# Reshaping a minibinder against an insect phosphotyrosine phosphatase

A binder for this site had to cover a long, greasy strip of helices and strands while also accommodating the arginines and polar loops along its borders. Nonpolar side chains generally gain from being buried, whereas charged ones pay for leaving water unless they find a partner. The problem was to match size and polarity to each part of this mixed surface.

The target was a low molecular weight phosphotyrosine protein phosphatase from Endopterygota: MPKTKGALFVCLGNICRSPIAEAVFQHLIKDRGISDQWRVDSAGLGGWHTGNLADSRARATLAQHNIQYDNRARQIDPQDFHDFDYIFGMDNNNISSLKREAPNNSKAKILLLGSFDPEGVGNPGRY

The starting design was a 69-residue minibinder: MSKTEKELLREVEAFIDFIMLQIELKEMGLSVTEETFKKVILKAFKRTKGDESVDDLVEAYFEVEEEEQ

Here is the predicted structure of the unmutated complex.
């Protein structure tokens, strides 16, 4: 069993914001040489786009940053709440939906992506 | 999460915002440099306390451009 941390990025449809988040996170951990510490994926709260590529504009813009992203959309599954250590929502609506869908005793920590500002030194910092 | 992991996620969020802004501006025939984006994100952050939408980023972009003209 790999001893890696699981990160799942979630938005409504899994064709724009969460694909970008998955792609960017994967790119940055590769750039830092820590890809072996993470398993990364994304999913949508809804299933409307299951099987489709991400938004073409998102894929083109990622490619301009030398980031290739070809994963297809999928809907979040109850098993995801047991398979991932962290499930990140892209906004507060995503967080509310994730908390409602999470099984009792799921191991996943449900976090807003923008919530990771460390303690500030007098200014609020980024939340 | 560790302090280092939180710093990584802040970089991820900023990069996502940059890409989202680039997508929206491209629809308008516009672009944004990394240097200009740094000003844009600071302005949007002050307005939203870090919960900026793409619309907040676009609004901030035009404000930054206007100030620099």
């Amino acid at each position: 069993m790999p001893k890696t941390k699981g990160a799942l990025f979630v938005c409504l449809g899994n064709i724009c914001r969460s694909p970008i988040a998955e792609a960017v996170f994967q790119h940055l951990i590769k750039d830092r040489g820590i890809s072996d510490q993470w398993r990364v994926d994304s999913a949508g709260l809804g299933g409307w786009h299951t099987g489709n590529l991400a938004d073409s504009r998102a894929r083109a813009t990622l490619a301009q940053h030398n980031i290739q992203y070809d994963n297809r959309a999928r809907q979040i599954d109850p098993q995801d709440f047991h398979d991932f250590d962290y499930i990140f929502g892209m906004d507060n609506n995503n967080i509310s939906s994730l908390k409602r869908e999470a099984p009792n005793n799921s191991k996943a920590k449900i976090l807003l992506l923008g919530s990771f500002d460390p303690e500030g030194v007098g200014n609020p910092g980024r939340y | 999460m560790s302090k280092t992991e939180k710093e990584l996620l802040r970089e991820v969020e900023a990069f996502i915002d940059f890409i989202m802004l680039q997508i929206e501006l491209k629809e308008m025939g516009l672009s944004v440099t990394e240097e200009t984006f740094k000003k844009v994100i600071l302005k949007a952050f002050k307005r939203t306390k870090g919960d900026e939408s793409v619309d907040d980023l676009v609004e901030a972009y035009f404000e930054v451009e206007e100030e620099e003209q």

All structures and binding effects described here were computed, and none was tested at the bench.

In the starting model, the binder's first helix ran along the target, with Leu8 and Leu9 against target Phe25, Phe15 against target Val24, and Ile19 against target Ile20. Each mutant carried two substitutions and was compared with the parent, meaning the best design up to that point. Substituted positions always belong to the binder.

## Tryptophan in place of Ala14, glutamine in place of Glu27

This mutant ranked level with the parent and was not kept. Ala14, in the first helix, had no stable contact, while the indole reached target Pro124. Gln27 still lay against target Arg57 but, being uncharged, gave up the salt bridge. The added packing brought no net benefit.

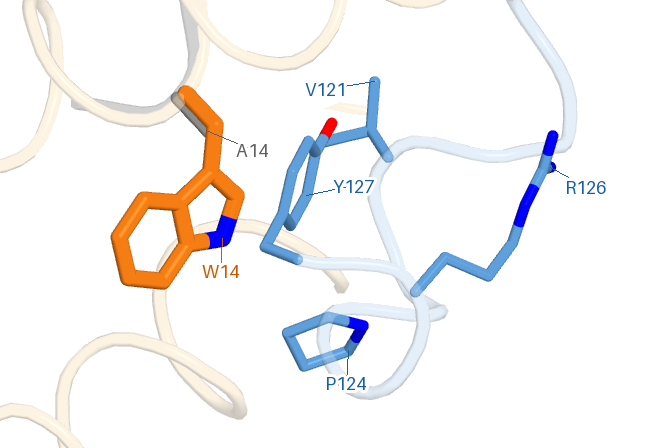
Tryptophan in place of Ala14 near target Pro124 and Tyr127, with the old side chain gray, the new one orange and target residues blue. Throughout, dashed lines are the polar contacts of just the one model drawn; the discussion ignores those that don't recur across predictions.

## Tyrosine in place of Leu9, leucine in place of Phe15

The pair was predicted to weaken binding and was discarded. Tyr9 kept target Phe25 and Phe88 but exchanged Phe116 for Trp38. Leu15 held only target Val24, losing His65 and Ile67. A bulky, hydroxyl-bearing ring may have fitted poorly at position 9, or leucine may have left position 15 underfilled.

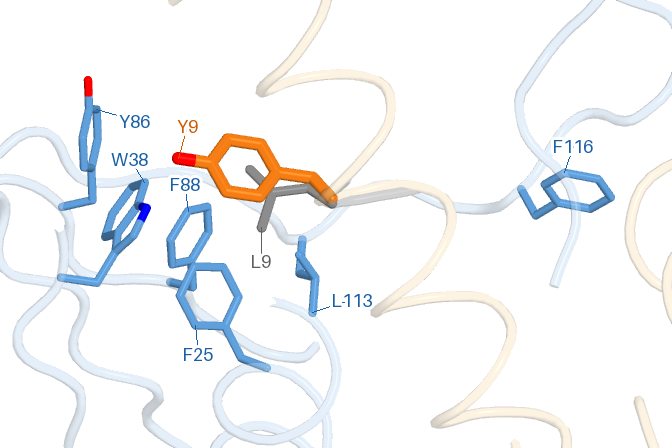
Tyrosine in place of Leu9 among target Phe25, Trp38, Phe88 and Phe116.

## Methionine in place of Ile16, phenylalanine in place of Gly50

The ranking barely moved, so the parent stayed. Flexible Met16 retained isoleucine's contacts with target Ile20 and Ala21 and extended to Met90 and Leu113. Phe50, in a loop that had offered no contact at this position, only grazed target Gly114. Touching more residues did not by itself improve the prediction.

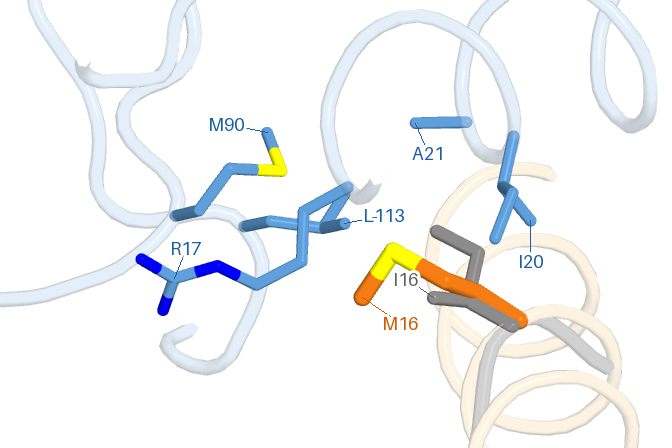
Methionine in place of Ile16 beside target Ile20, Ala21, Met90 and Leu113.

## Tryptophan in place of Leu8, glutamate in place of Leu9

This mutant ranked far lower and was dropped. It could not be placed reliably on the target, so its contacts were unknown. Both leucines had rested on target Phe25, with Leu9 also meeting Phe88 and Phe116. Burying a carboxylate among those rings would probably be costly, and tryptophan may have added crowding.

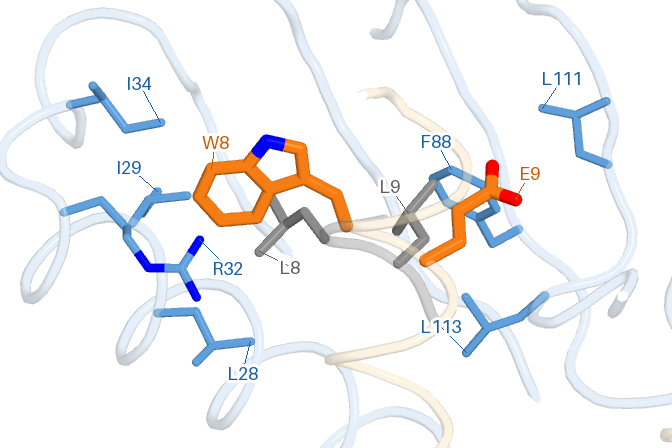
Tryptophan in place of Leu8 and glutamate in place of Leu9, with target Leu28, Arg32 and Phe88.

## Tryptophan in place of Lys6, asparagine in place of Glu52

Predicted binding was essentially unchanged, and neither substitution was retained. Trp6 leaned on target Phe116 just as lysine had, so the aromatic ring found no new partner. Loop position 52 made no lasting contact with either side chain.

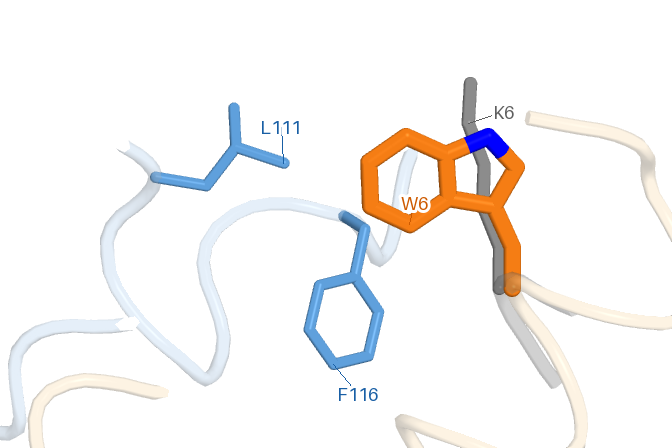
Tryptophan in place of Lys6 near target Leu111 and Phe116.

## Isoleucine in place of Leu8, isoleucine in place of Glu27

These substitutions were predicted to weaken binding, leaving the parent unchanged. Ile8 kept target Phe25 and Arg32 and added Ile29, while Ile27 touched target Arg57 without the salt bridge. The glutamine mutant had tolerated losing that bridge, which cast suspicion on position 8. Isoleucine branches close to the backbone and may have suited the helix less well, though the contacts did not settle the cause.

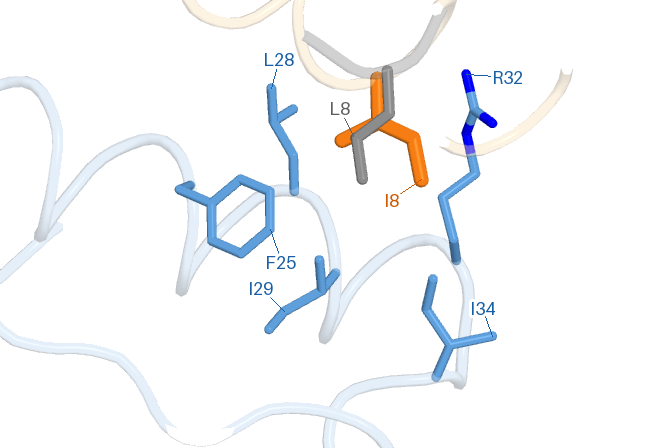
Isoleucine in place of Leu8 beside target Phe25, Ile29 and Arg32.

## Phenylalanine in place of Glu13, leucine in place of Phe18

This mutant was predicted to bind more tightly and became the parent. Phe13 lay on target Leu113 and Gly114, as glutamate had, but offered a nonpolar ring to a patch with no positive charge to balance a carboxylate. Leu18 only brushed target His65, where phenylalanine had packed. Elsewhere, binder Glu24 gained a salt bridge to target Arg57, and binder Phe45 met target Asp117.

A better chemical match at position 13 was a plausible explanation, although neither substitution was tested alone.

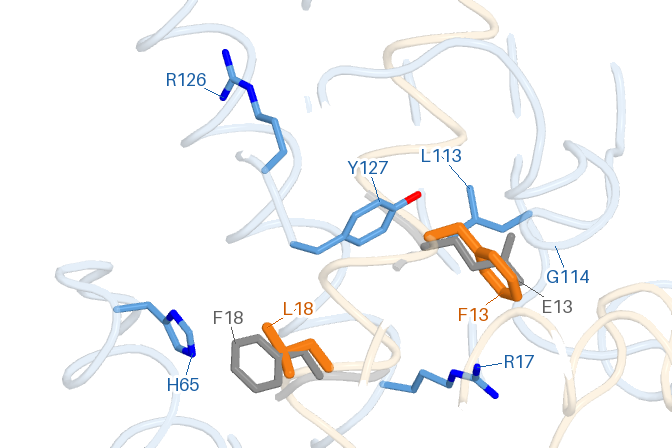
Phenylalanine in place of Glu13 and leucine in place of Phe18, with target Leu113, Gly114 and His65.

## Alanine in place of Val12, lysine in place of Ile16

The pair was predicted to strengthen binding, and both substitutions joined Phe13 and Leu18 in the new parent. Ala12 kept target Phe25 but released Val24. Lys16 packed on target Ile20 and Ala21 as isoleucine had, presumably through its hydrocarbon stem, and formed no salt bridge. Binder Leu8 also reached target Ile29.

Removing two beta-branched residues may have favored the helix or let it sit more snugly. The contacts alone did not explain the gain or divide the credit.

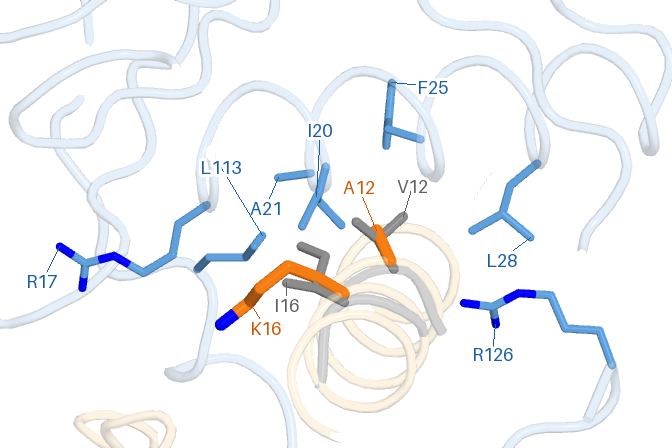
Alanine in place of Val12 and lysine in place of Ile16, with target Ile20, Ala21 and Phe25.

## Methionine in place of Lys16, serine in place of Ile19

The mutant ranked lower and was set aside. Met16 kept target Ile20 and traded Ala21 for Arg17 and Met90. Ile19 had spanned target Ile20, Thr61, Leu62 and His65, whereas small, polar serine reached only Ile20. Binder Gln22 also lost its hydrogen bond to target His65. Since methionine had been tolerated earlier, the emptied space at position 19 seemed the likelier cause.

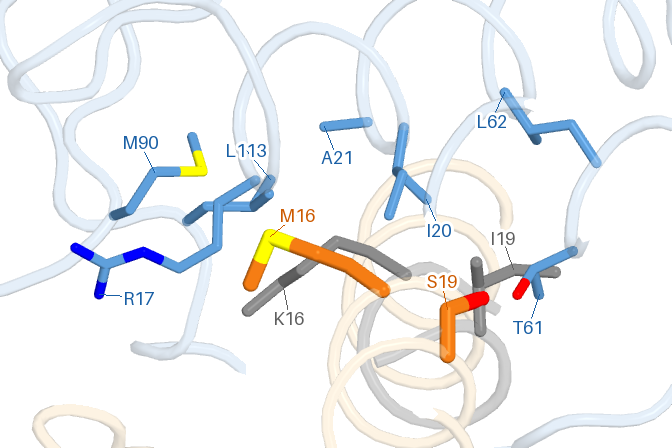
Methionine in place of Lys16 and serine in place of Ile19, with target Ile20, Thr61, Leu62 and Met90.

## Phenylalanine in place of Glu7, aspartate in place of Glu24

Predicted binding held steady, and the parent was retained. Phe7 skimmed target Arg32, like the glutamate before it, and also Asn123. Asp24, one methylene shorter than glutamate, lost the salt bridge to target Arg57, suggesting that this bridge contributed little.

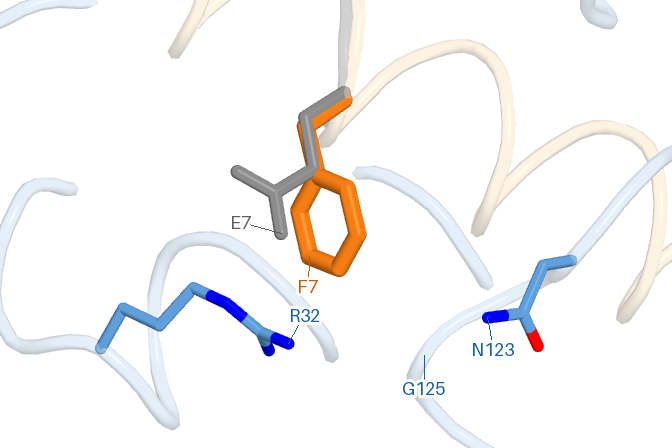
Phenylalanine in place of Glu7 near target Arg32 and Asn123.

## Tyrosine in place of Arg10, asparagine in place of Lys49

This mutant ranked alongside the parent without replacing it. Arg10 had lain on target Asp117 and Gly120, and tyrosine shifted to Phe116 and Pro118 in the same loop, apparently an even trade. Position 49 stayed on the fringe of target Leu112 and Gly114.

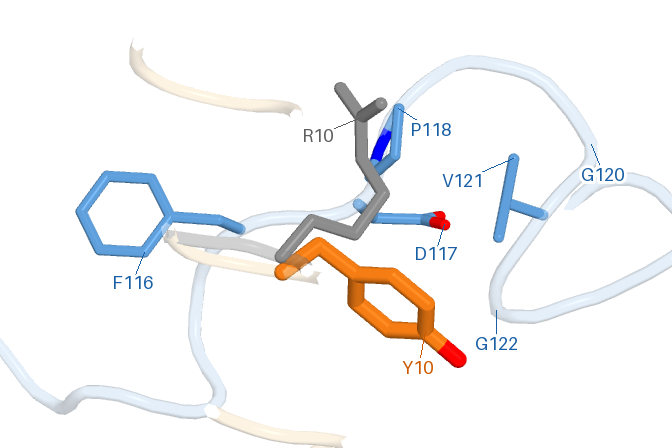
Tyrosine in place of Arg10 along the target loop from Phe116 to Gly122.

## Alanine in place of Lys16, tyrosine in place of Phe45

No clear change in binding was predicted, and the pair was not adopted. Ala16 made only glancing contact where lysine had packed on target Ile20 and Ala21. In the second helix, Tyr45 kept target Pro118 and Val121, left Asp117, and hydrogen-bonded to the Gly114 backbone. Either lysine was dispensable or the new bond offset its loss.

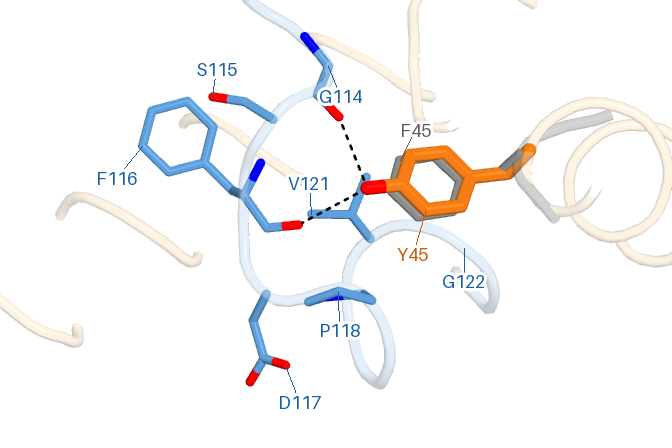
Tyrosine in place of Phe45 beside target Gly114, Pro118 and Val121.

## Tryptophan in place of Phe15, lysine in place of Glu24

The ranking was about the same, so the parent stood. Trp15 preserved the contacts with target Val24, His65 and Ile67 and added Tyr127, indicating room for a larger ring. Lys24 forfeited the salt bridge to target Arg57, again without an evident penalty.

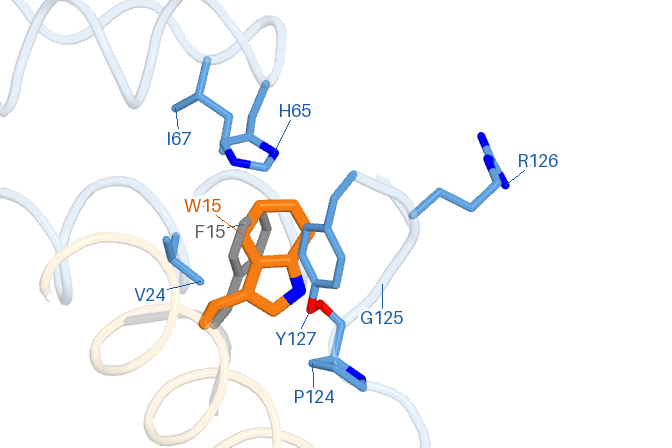
Tryptophan in place of Phe15 among target Val24, His65, Ile67 and Tyr127.

## Arginine in place of Glu11, lysine in place of Glu27

These charge reversals left predicted binding much as it was and were not kept. Salt bridges to target Arg32 and Arg57 both gave way to neighboring positive charges, while Arg11 picked up packing on target Leu28. Water may have screened these charges enough to make both attraction and repulsion small.

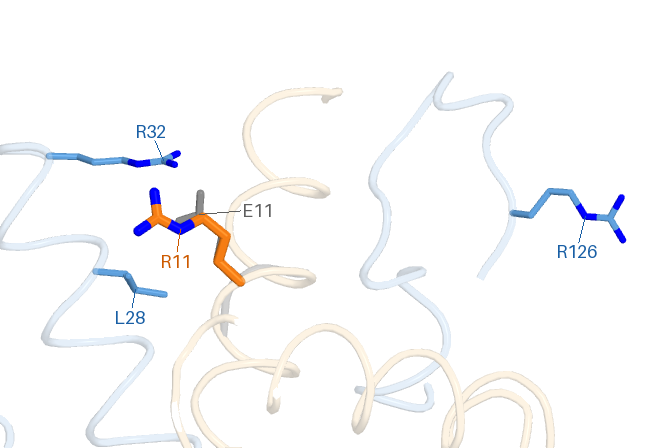
Arginine in place of Glu11 near target Leu28 and Arg32.

## Serine in place of Glu27, asparagine in place of Asp51

The mutant matched the parent in rank and went no further. Ser27 lost contact with target Arg57. In the binder's loop, Asn51 removed a like-charge encounter with target Asp91 and kept a hydrogen bond to the Asn92 backbone, but lost the one to that residue's side chain. Relief and loss may have balanced.

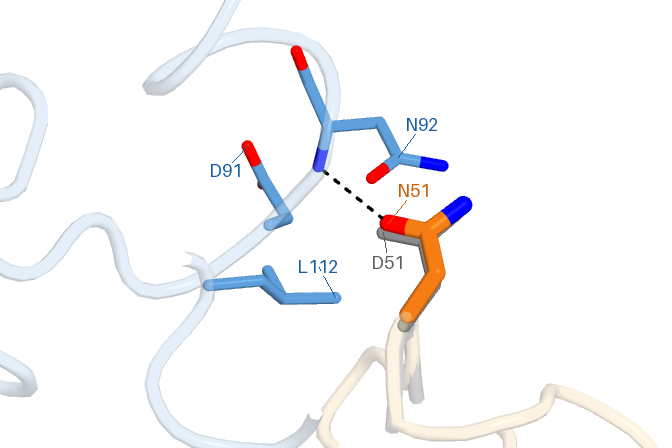
Asparagine in place of Asp51 beside target Asp91 and Asn92.

## Leucine in place of Ile19, tyrosine in place of Leu42

Predicted binding stayed comparable, and the parent remained. Unlike serine, Leu19 covered the whole patch of target Ile20, Thr61, Leu62 and His65, suggesting that nonpolar bulk mattered more here than branching. Tyr42 was as peripheral as leucine, just grazing target Val121 and Gly122.

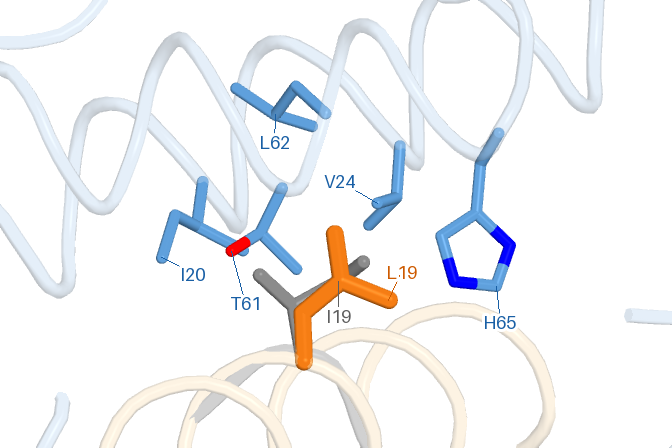
Leucine in place of Ile19 among target Ile20, Thr61, Leu62 and His65.

## Tyrosine in place of Phe15, lysine in place of Thr36

This pair ranked neither higher nor lower and was not carried forward. Tyr15 kept phenylalanine's partners, added target Leu28 and hydrogen-bonded to target His65. That bond may only have repaid the cost of taking the hydroxyl out of water. Position 36 remained clear of the target.

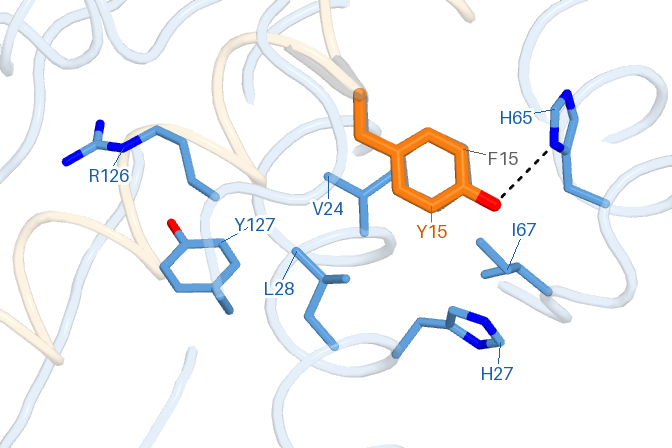
Tyrosine in place of Phe15 beside target Val24, Leu28, His65 and Ile67.

## Lysine in place of Glu11, phenylalanine in place of Glu34

The mutant was predicted to bind about as well as the parent, which was kept. Lys11 replaced the salt bridge to target Arg32 with a nearby like charge and, like arginine, appeared tolerated. Phe34 made only the faint contact with target Tyr127 that glutamate had.

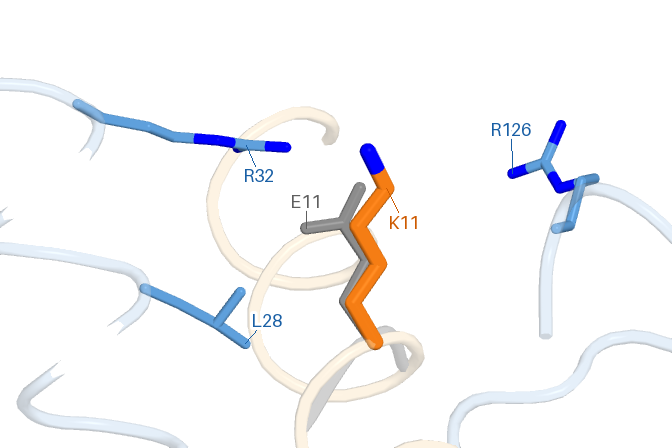
Lysine in place of Glu11 near target Leu28 and Arg32.

## The resulting design

The best design carried alanine in place of Val12, phenylalanine in place of Glu13, lysine in place of Ile16 and leucine in place of Phe18. It ranked far higher than the starting design, and its interface was modeled with confidence.

Its sequence was: MSKTEKELLREAFAFKDLIMLQIELKEMGLSVTEETFKKVILKAFKRTKGDESVDDLVEAYFEVEEEEQ

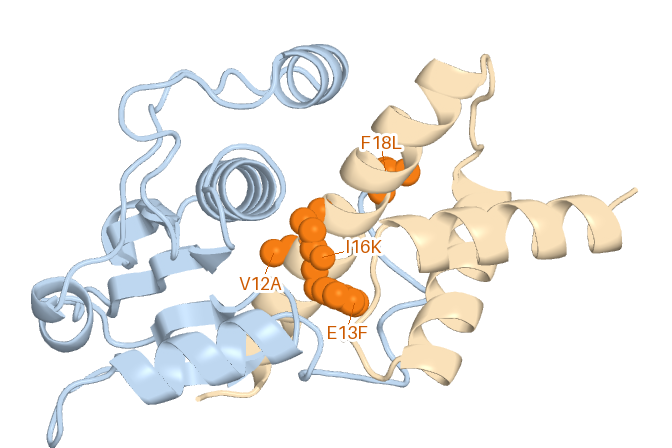
The final complex, with the target pale blue, the binder pale orange and the side chains that differ from the start as orange spheres.

## What this target wants from a binder

The predictions favored a first helix with a well-fitted nonpolar face: leucines at 8 and 9 against target Phe25, an aromatic ring at 15 against target Val24, His65 and Ile67, and isoleucine or leucine at 19 between target Ile20 and Leu62. They also favored phenylalanine at 13 over target Leu113, paired with leucine at 18, and a small alanine at 12, paired with lysine at 16, although position 16 accepted varied side chains. Because substitutions came in pairs, these individual preferences remained inferences.

The changes to avoid were those found in lower-ranked mutants: bulk or beta-branching at 8, charge or a polar ring at 9, a smaller aliphatic residue at 15, and a small polar one at 19. Salt bridges to target Arg32 and Arg57 appeared optional, and extra aromatic rings around the rim brought no predicted gain.